The target is a single-stranded DNA-binding protein: MNKVFLIGNLTKDPELASTNSGIKFCRFTLAVSRSYSKDGKRETDFLPVVVWRAQADNCARYLKKGSKAAISGSIQTRSYDTQDGSRRYVTEIAADEVQFLSTRSDENGSDDVDFDDLKPIDEDLPF

The starting design is an 89-residue minibinder: GPEPDPFVIVAAPRDDLRNPRMRRRVIRILRRFARRLGYRMRTTFRRFSELPPYVRRALEEGRLASAQELDPGVFLHIETTRLTPEELQ

Backbone model:
């Protein structure tokens, strides 16, 4: 099984296109923060996402640069030959489902506010 | 063949998981995703020292782990377990 759940922000506006046979697809790059930073520096992964058919239209309509989305999908590898005859592999996420989360909180400068007293989740409290 | 180890990688921005309203929405979405794949998702707040050793090692090595740091030393630990056929009824 090959499944991944990702939540992150679009790095730029999504690109809607069609195949020669008219199948719609939407591509965007999702910025996803690493889970932990030992030295205080945050690392970000930039993951290309492709969405097909009806969901592609919705993504193009409702997502924009900075939009937050949740992705359920699978990791896919495709290949192509370069001019020098070598083979290259491109990794991307083929989305099975896209949920639109919010665009408001990422614009409010929440990264400038330090909240050291964040309360734990009501469920499964470890303390 | 043997049950494949699903690459269920859960990554979410720290600020979203620190916001209680957004955190509840995120967890609800992730649980729905997991259930559709036949998994139950459980979340637990833990201090770093309370995480399983294999999770701590993955975090220290910069590998993806099923734990998200909310504040220094405070983690949301995310676990998925395969639902039994009985639970999938």
């Amino acid at each position: 099984m090959n499944k991944v759940f990702l939540i992150g922000n679009l790095t730029k506006d999504p690109e809607l296109a069609s195949t020669n046979s008219g199948i719609k697809f939407c591509r965007f790059t999702l910025a996803v923060s690493r889970s932990y930073s030992k030295d205080g520096k945050r690392e970000t992964d930039f993951l290309p996402v492709v969405v097909w058919r009806a969901q592609a239209d919705n993504c193009a309509r409702y997502l924009k640069k900075g939009s937050k989305a949740a992705i359920s999908g699978s990791i896919q590898t495709r290949s192509y030959d370069t001019q020098d005859g070598s083979r290259r592999y491109v990794t991307e996420i083929a989305a099975d489902e896209v949920q639109f989360l919010s665009t408001r909180s990422d614009e409010n400068g929440s990264d400038d506010v330090d909240f050291d007293d964040l309360k734990p989740i009501d469920e499964d409290l470890p303390f | 063949g043997p049950e494949p180890d699903p690459f269920v990688i859960v990554a979410a921005p720290r600020d979203d998981l620190r916001n209680p309203r957004m955190r509840r929405r995120v967890i609800r979405i992730l649980r729905r995703f997991a259930r559709r794949l036949g998994y139950r998702m459980r979340t637990t707040f833990r201090r770093f020292s309370e995480l399983p050793p294999y999770v701590r090692r993955a975090l220290e090595e910069g590998r993806l782990a099923s734990a998200q740091e909310l504040d220094p030393g405070v983690f949301l630990h995310i676990e998925t377990t395969r639902l039994t056929p009985e639970e999938l009824q």

The binder's first strand pairs with the target strand carrying Phe5 and Ile7, and its second helix covers those side chains, reaching target Glu97, Gln99 and Leu101. Its third strand meets the target loop around Ser35 and Tyr36. All structures and binding outcomes here come from a computational model, not from measurement. Each variant is made from, and compared with, the best design so far, called the template.

R18K changes a first-helix arginine that has no steady target contact. Predicted engagement is comparable to the template's. The pose shifts, but lysine finds no partner either, and the change is set aside.

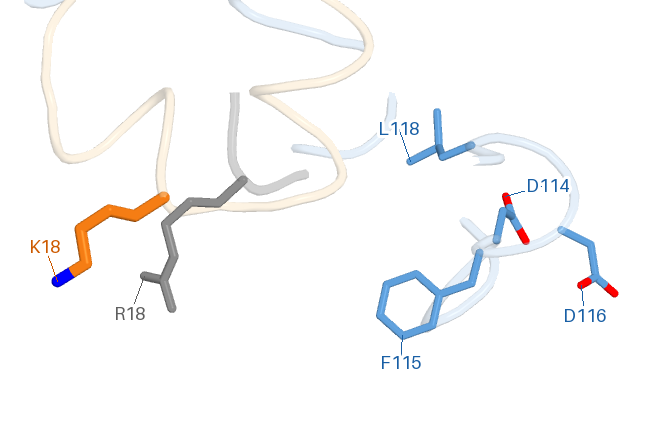
R18K near target Asp114, Phe115 and Asp116, with the old side chain gray, the new one orange and target residues blue. In every panel, a dashed line is a polar contact in that particular model; the description keeps to bonds found in a majority of the models.

T44N replaces a second-strand threonine, also without steady contact. The change is predicted to enhance affinity and enters the template. Asn44 makes no lasting contact itself, but the pose shifts: binder Gln68 gains a hydrogen bond to the backbone of target Ser35, while packing on target Met1 is lost. The benefit is presumably indirect.

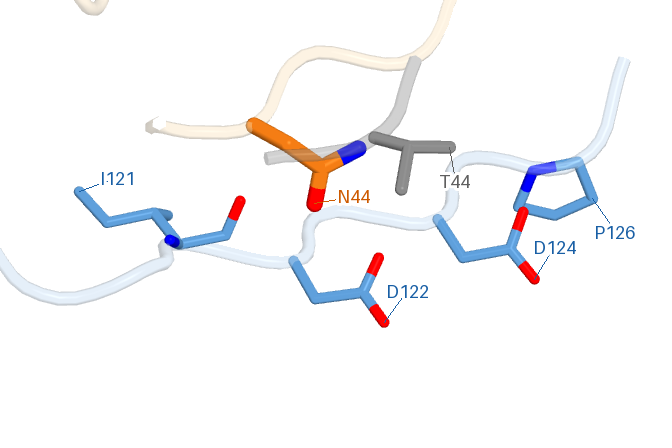
T44N with target Ile121, Asp122, Asp124 and Pro126.

E69D shortens a third-strand glutamate lying against target Ser35 and Tyr36. Modelled binding trails the template's by a wide margin. No reliable pose emerges, but since the charge is preserved, glutamate's reach or its better fit to a strand may be what matters.

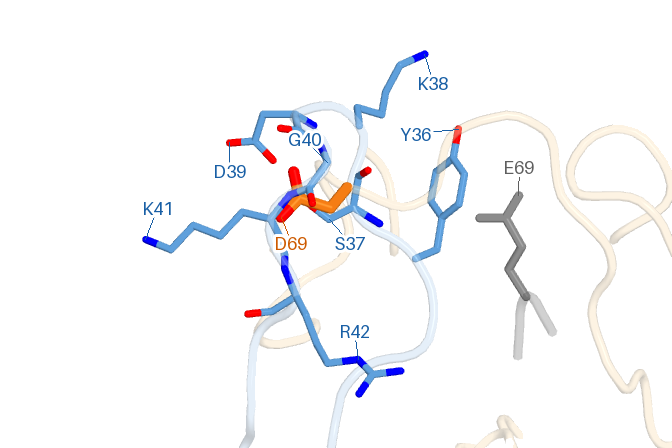
E69D laid onto the template's pose, beside target Tyr36 through Arg42.

I9Y alters a first-strand isoleucine whose backbone pairs with target Lys3 and Phe5. It leaves the design a weaker predicted binder. Tyrosine keeps the pairing and adds packing on target Val4 and Ile75, but binder Leu30 loses target Ile7, and binder Gln68 its hydrogen bonding to target Ser35. Accommodating the ring may cost more than it gains.

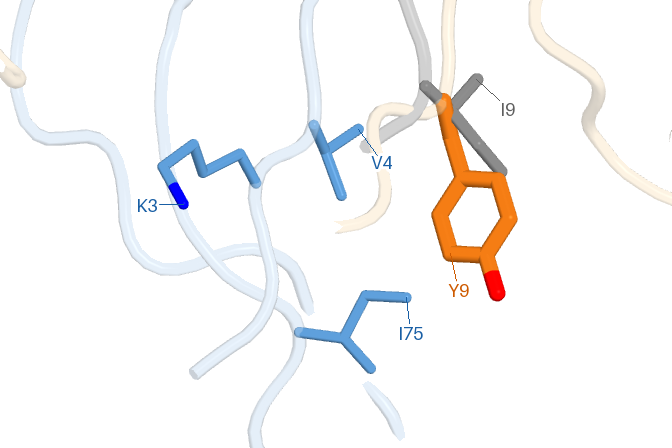
I9Y with target Lys3, Val4 and Ile75.

R14V replaces a first-helix arginine that bonds through its backbone to target Ser33 and rests against the like-charged target Arg42. With valine in place, computed binding is stronger, and this variant becomes the template. Val14 pairs backbone to backbone with Ser33 and nestles against target Arg34, Ser35 and Tyr36. Relief of charge repulsion and a closer fit to this loop probably both contribute.

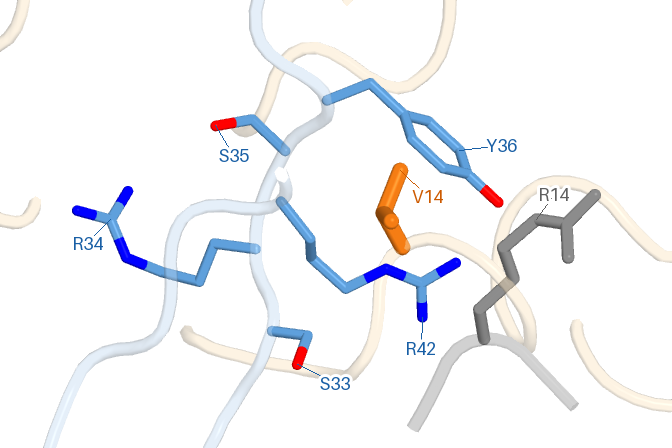
R14V with target Ser33 through Tyr36 and Arg42.

I29Q changes a second-helix isoleucine that only grazes target Ala70, Gln99 and Leu101. The modelled association is weaker than the template's. Glutamine settles against Gln99, and binder Leu64 loses contact with target Arg34. A polar amide may suit this partly hydrophobic patch less well.

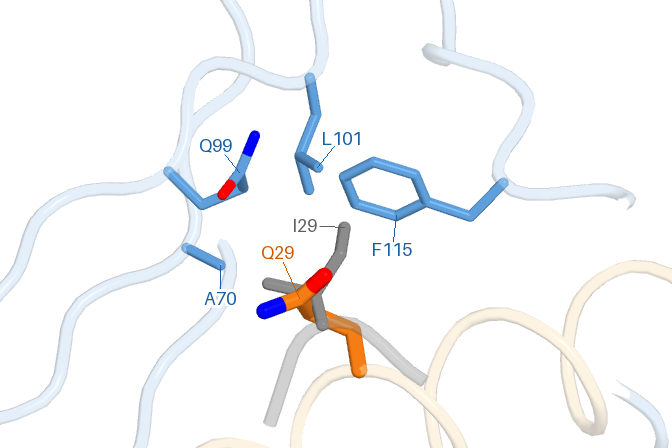
I29Q with target Ala70, Gln99, Leu101 and Phe115.

R42E reverses the charge of a second-strand binder arginine resting on target Asp124. Predicted engagement stays comparable, so the template stands. The pose shifts and glutamate holds no steady contact, suggesting that the Asp124 contact is dispensable.

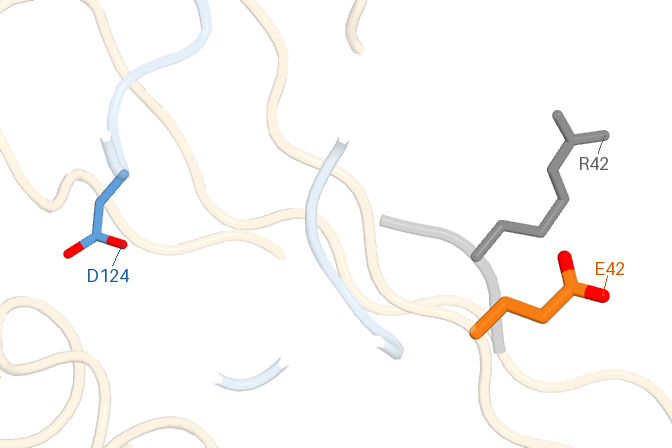
R42E with target Asp124.

L37R replaces a second-helix leucine lying on target Phe5. The change is computed to enhance affinity and is carried forward. In a shifted pose, Arg37 lies against target Lys3 and Phe5 and forms salt bridges with target Asp96 and Glu97. Its long stem seems to preserve the packing while its charged tip reaches the acids, outweighing repulsion from Lys3.

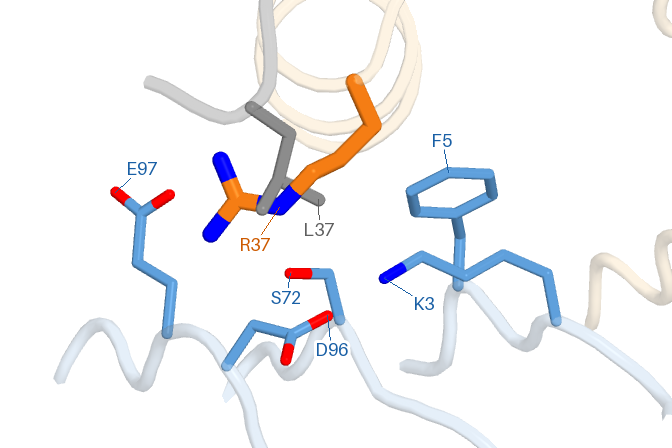
L37R with target Lys3, Phe5, Asp96 and Glu97.

F7N changes a loop phenylalanine whose backbone pairs with target Lys3. Predicted binding resembles that of the template, which is retained. Asparagine keeps the same pairing, so the position appears to contribute mainly through its backbone.

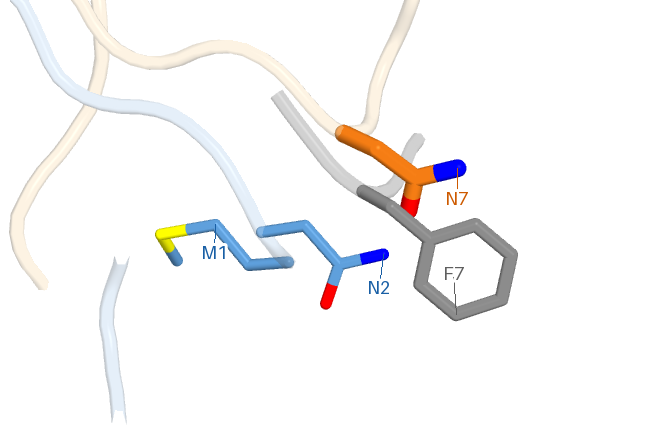
F7N with target Met1 and Asn2.

R28W replaces a second-helix arginine that brushes target Asp116 and Ile121. It leaves an about equally good predicted binder and is not kept. Tryptophan leans on target Phe115, an aromatic contact that apparently adds little.

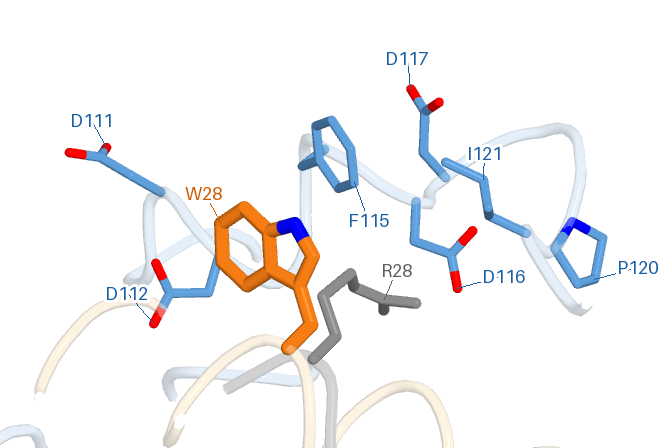
R28W with target Phe115, Asp116, Ile121 and nearby residues.

P13W replaces the loop proline just before the first helix, which sits on target Ile7. With tryptophan in place, modelled binding is far weaker. The ring lies instead against target Ala31, Val32, Ser33 and Thr44, the pose shifts, and binder Val14 loses its backbone pairing with Ser33. Added bulk and the loss of proline's rigidity probably unseat this segment.

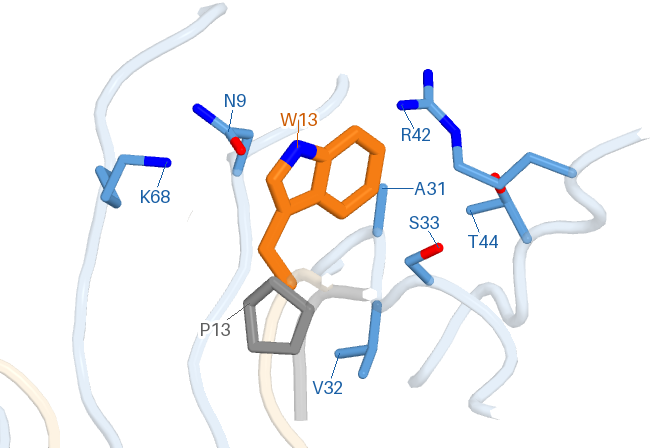
P13W with target Ala31, Val32, Ser33 and Thr44.

F45L changes a second-strand phenylalanine resting on Pro126 and Phe127 at the target's tail. The predicted association is about as strong as before, and the template stays. Leucine only skims Pro126, suggesting that the ring's packing is worth little.

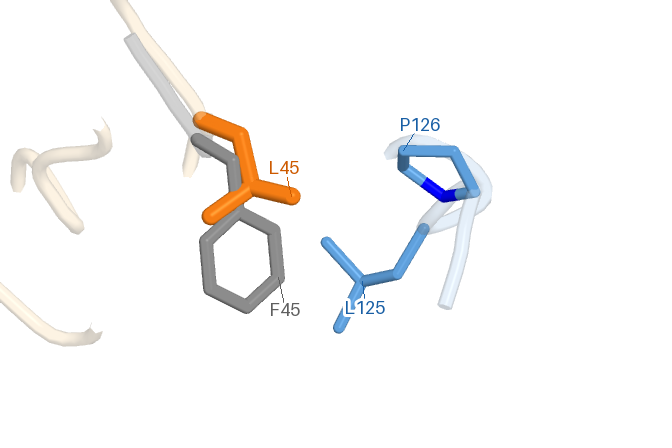
F45L with target Leu125 and Pro126, the template laid onto the variant's pose.

F45E puts an acid in place of that same ring on the target's tail. Computed engagement is again comparable, and the change is not adopted. Glutamate makes only glancing contact with target Phe127, so even hydrophobic character seems optional here.

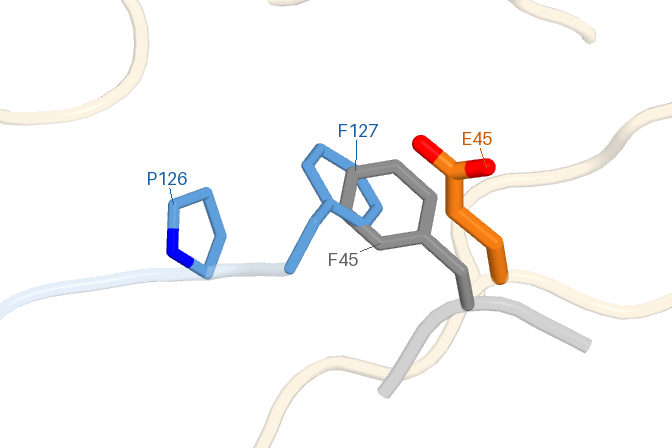
F45E with target Pro126 and Phe127.

A34W enlarges a second-helix alanine that sits against target Phe5. It is predicted to reduce affinity sharply. Tryptophan touches target Lys3 and Phe5, but the pose shifts, parting binder Val8 from Phe5 and binder Leu30 from target Leu6. The large ring likely acts as a wedge in a closely packed core.

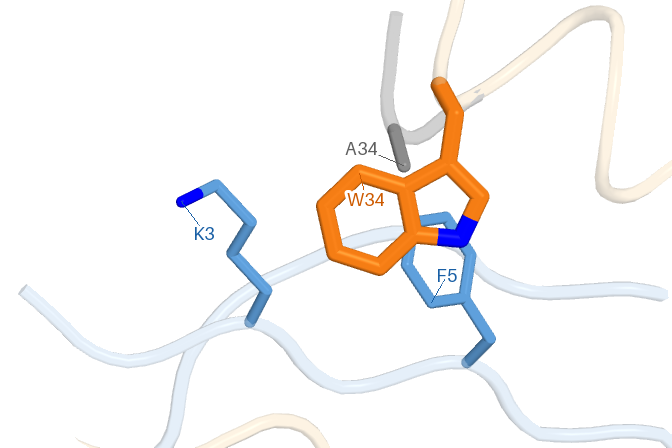
A34W with target Lys3 and Phe5.

M22F replaces a second-helix methionine in slight contact with target Lys68. Modelled binding falls far behind the template's. Phenylalanine has no steady target contact, and in the shifted pose binder Leu30 and Phe33 lose target Leu6 and Gln99, respectively. The local contacts do not explain so large a loss, though the ring may disturb the binder's own packing.

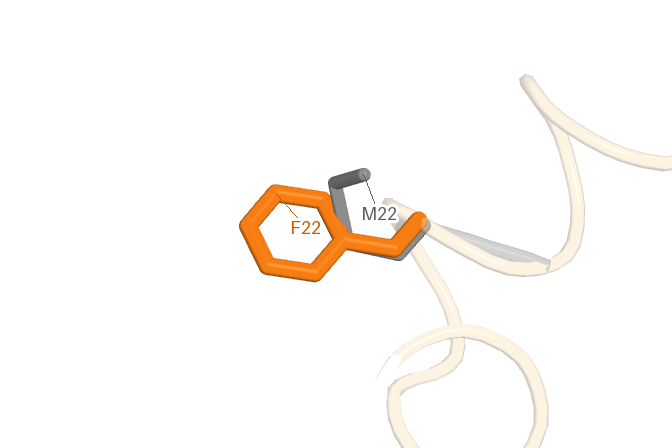
M22F, with the template laid onto the variant's pose and no target residue close enough to draw.

F45W enlarges the binder ring lying on target Pro126 and Phe127. The result is an about equally good predicted binder, and Phe45 stays. Tryptophan rests on Pro126 alone. As with leucine and glutamate, the tail seems indifferent to this side chain.

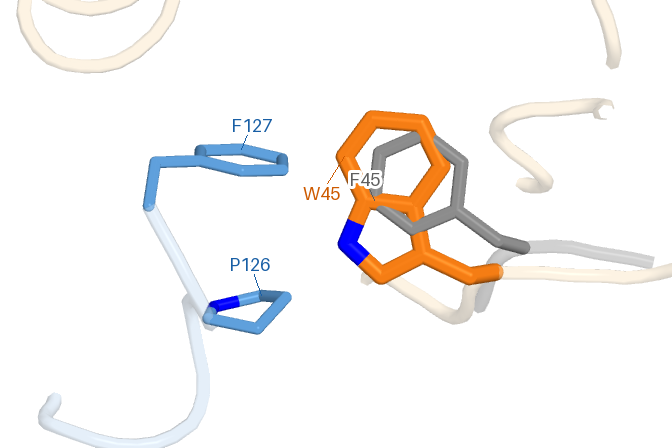
F45W with target Pro126 and Phe127.

R37K changes the arginine that lies on target Lys3 and Phe5 and bridges to target Asp96 and Glu97. With lysine in place, predicted binding is about the same, and the template keeps arginine. Lysine retains the packing and the Asp96 salt bridge without the one to Glu97, so a long, positive side chain appears sufficient.

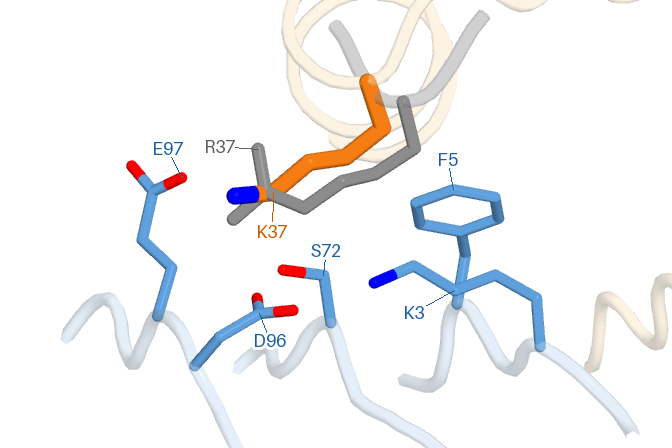
R37K with target Lys3, Phe5, Asp96 and Glu97.

A12N replaces a loop alanine, just past the first strand, that lightly contacts target Ile7, Val32 and Ser33. The computed association is far weaker than the template's. There is no trustworthy pose to interpret, but a larger, polar side chain may not fit between these target strands.

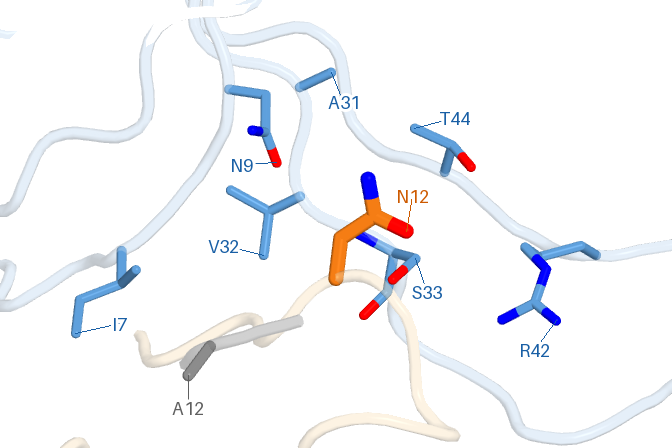
A12N laid onto the template's pose, near target Ile7, Asn9, Val32 and Ser33.

The best design overall carries T44N, R14V and L37R, and its predicted binding is far better than the starting design's: GPEPDPFVIVAAPVDDLRNPRMRRRVIRILRRFARRRGYRMRTNFRRFSELPPYVRRALEEGRLASAQELDPGVFLHIETTRLTPEELQ

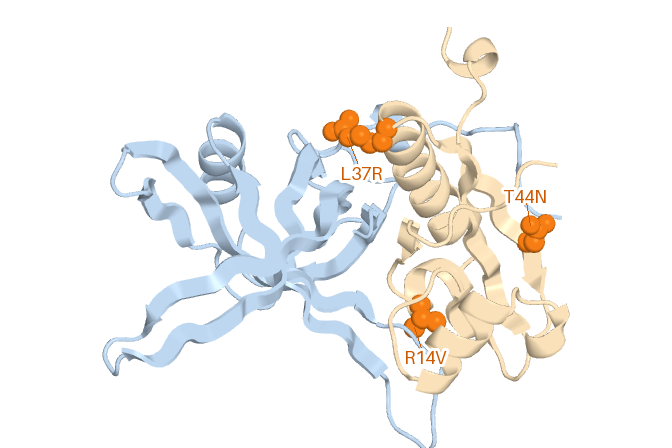
The final complex, with the target pale blue, the binder pale orange and side chains that differ from the start as orange spheres.

The predictions favor a binder that pairs its backbone with target Lys3, Phe5 and Ile7 and covers the latter two with hydrophobic side chains. In the confidently modelled final complex, binder Phe7, Ile9 and Ala11 supply the pairing, while Val8, Val10, Pro13, Val26, Ile29, Leu30, Phe33, Ala34 and Tyr39 supply the cover. Binder Val14, Gln68 and Glu69 hold the target from Ser33 to Tyr36.

Around that core, the predictions favor complementary charge. Binder position 37 does best with arginine or lysine reaching target Asp96, and position 14 with a compact, uncharged valine rather than an arginine beside target Arg42. Binder Asp15, Asp16 and Arg36 form salt bridges with target Arg42, Lys68 and Glu97, respectively, though no variant tests them.

Within the binder, the predictions favor keeping Ala12 and Ala34 small and retaining Ile9, Pro13, Met22, Ile29 and Glu69. They argue against aromatic rings at positions 9, 13, 22 and 34, polar amides at 12 and 29, and a shorter acid at 69. Asn44 is preferred to threonine, without a direct contact to explain it. Binder positions 7, 18, 28, 42 and 45 tolerate the changes tried, and altering side-chain contacts with the target's acidic tail brings no predicted gain.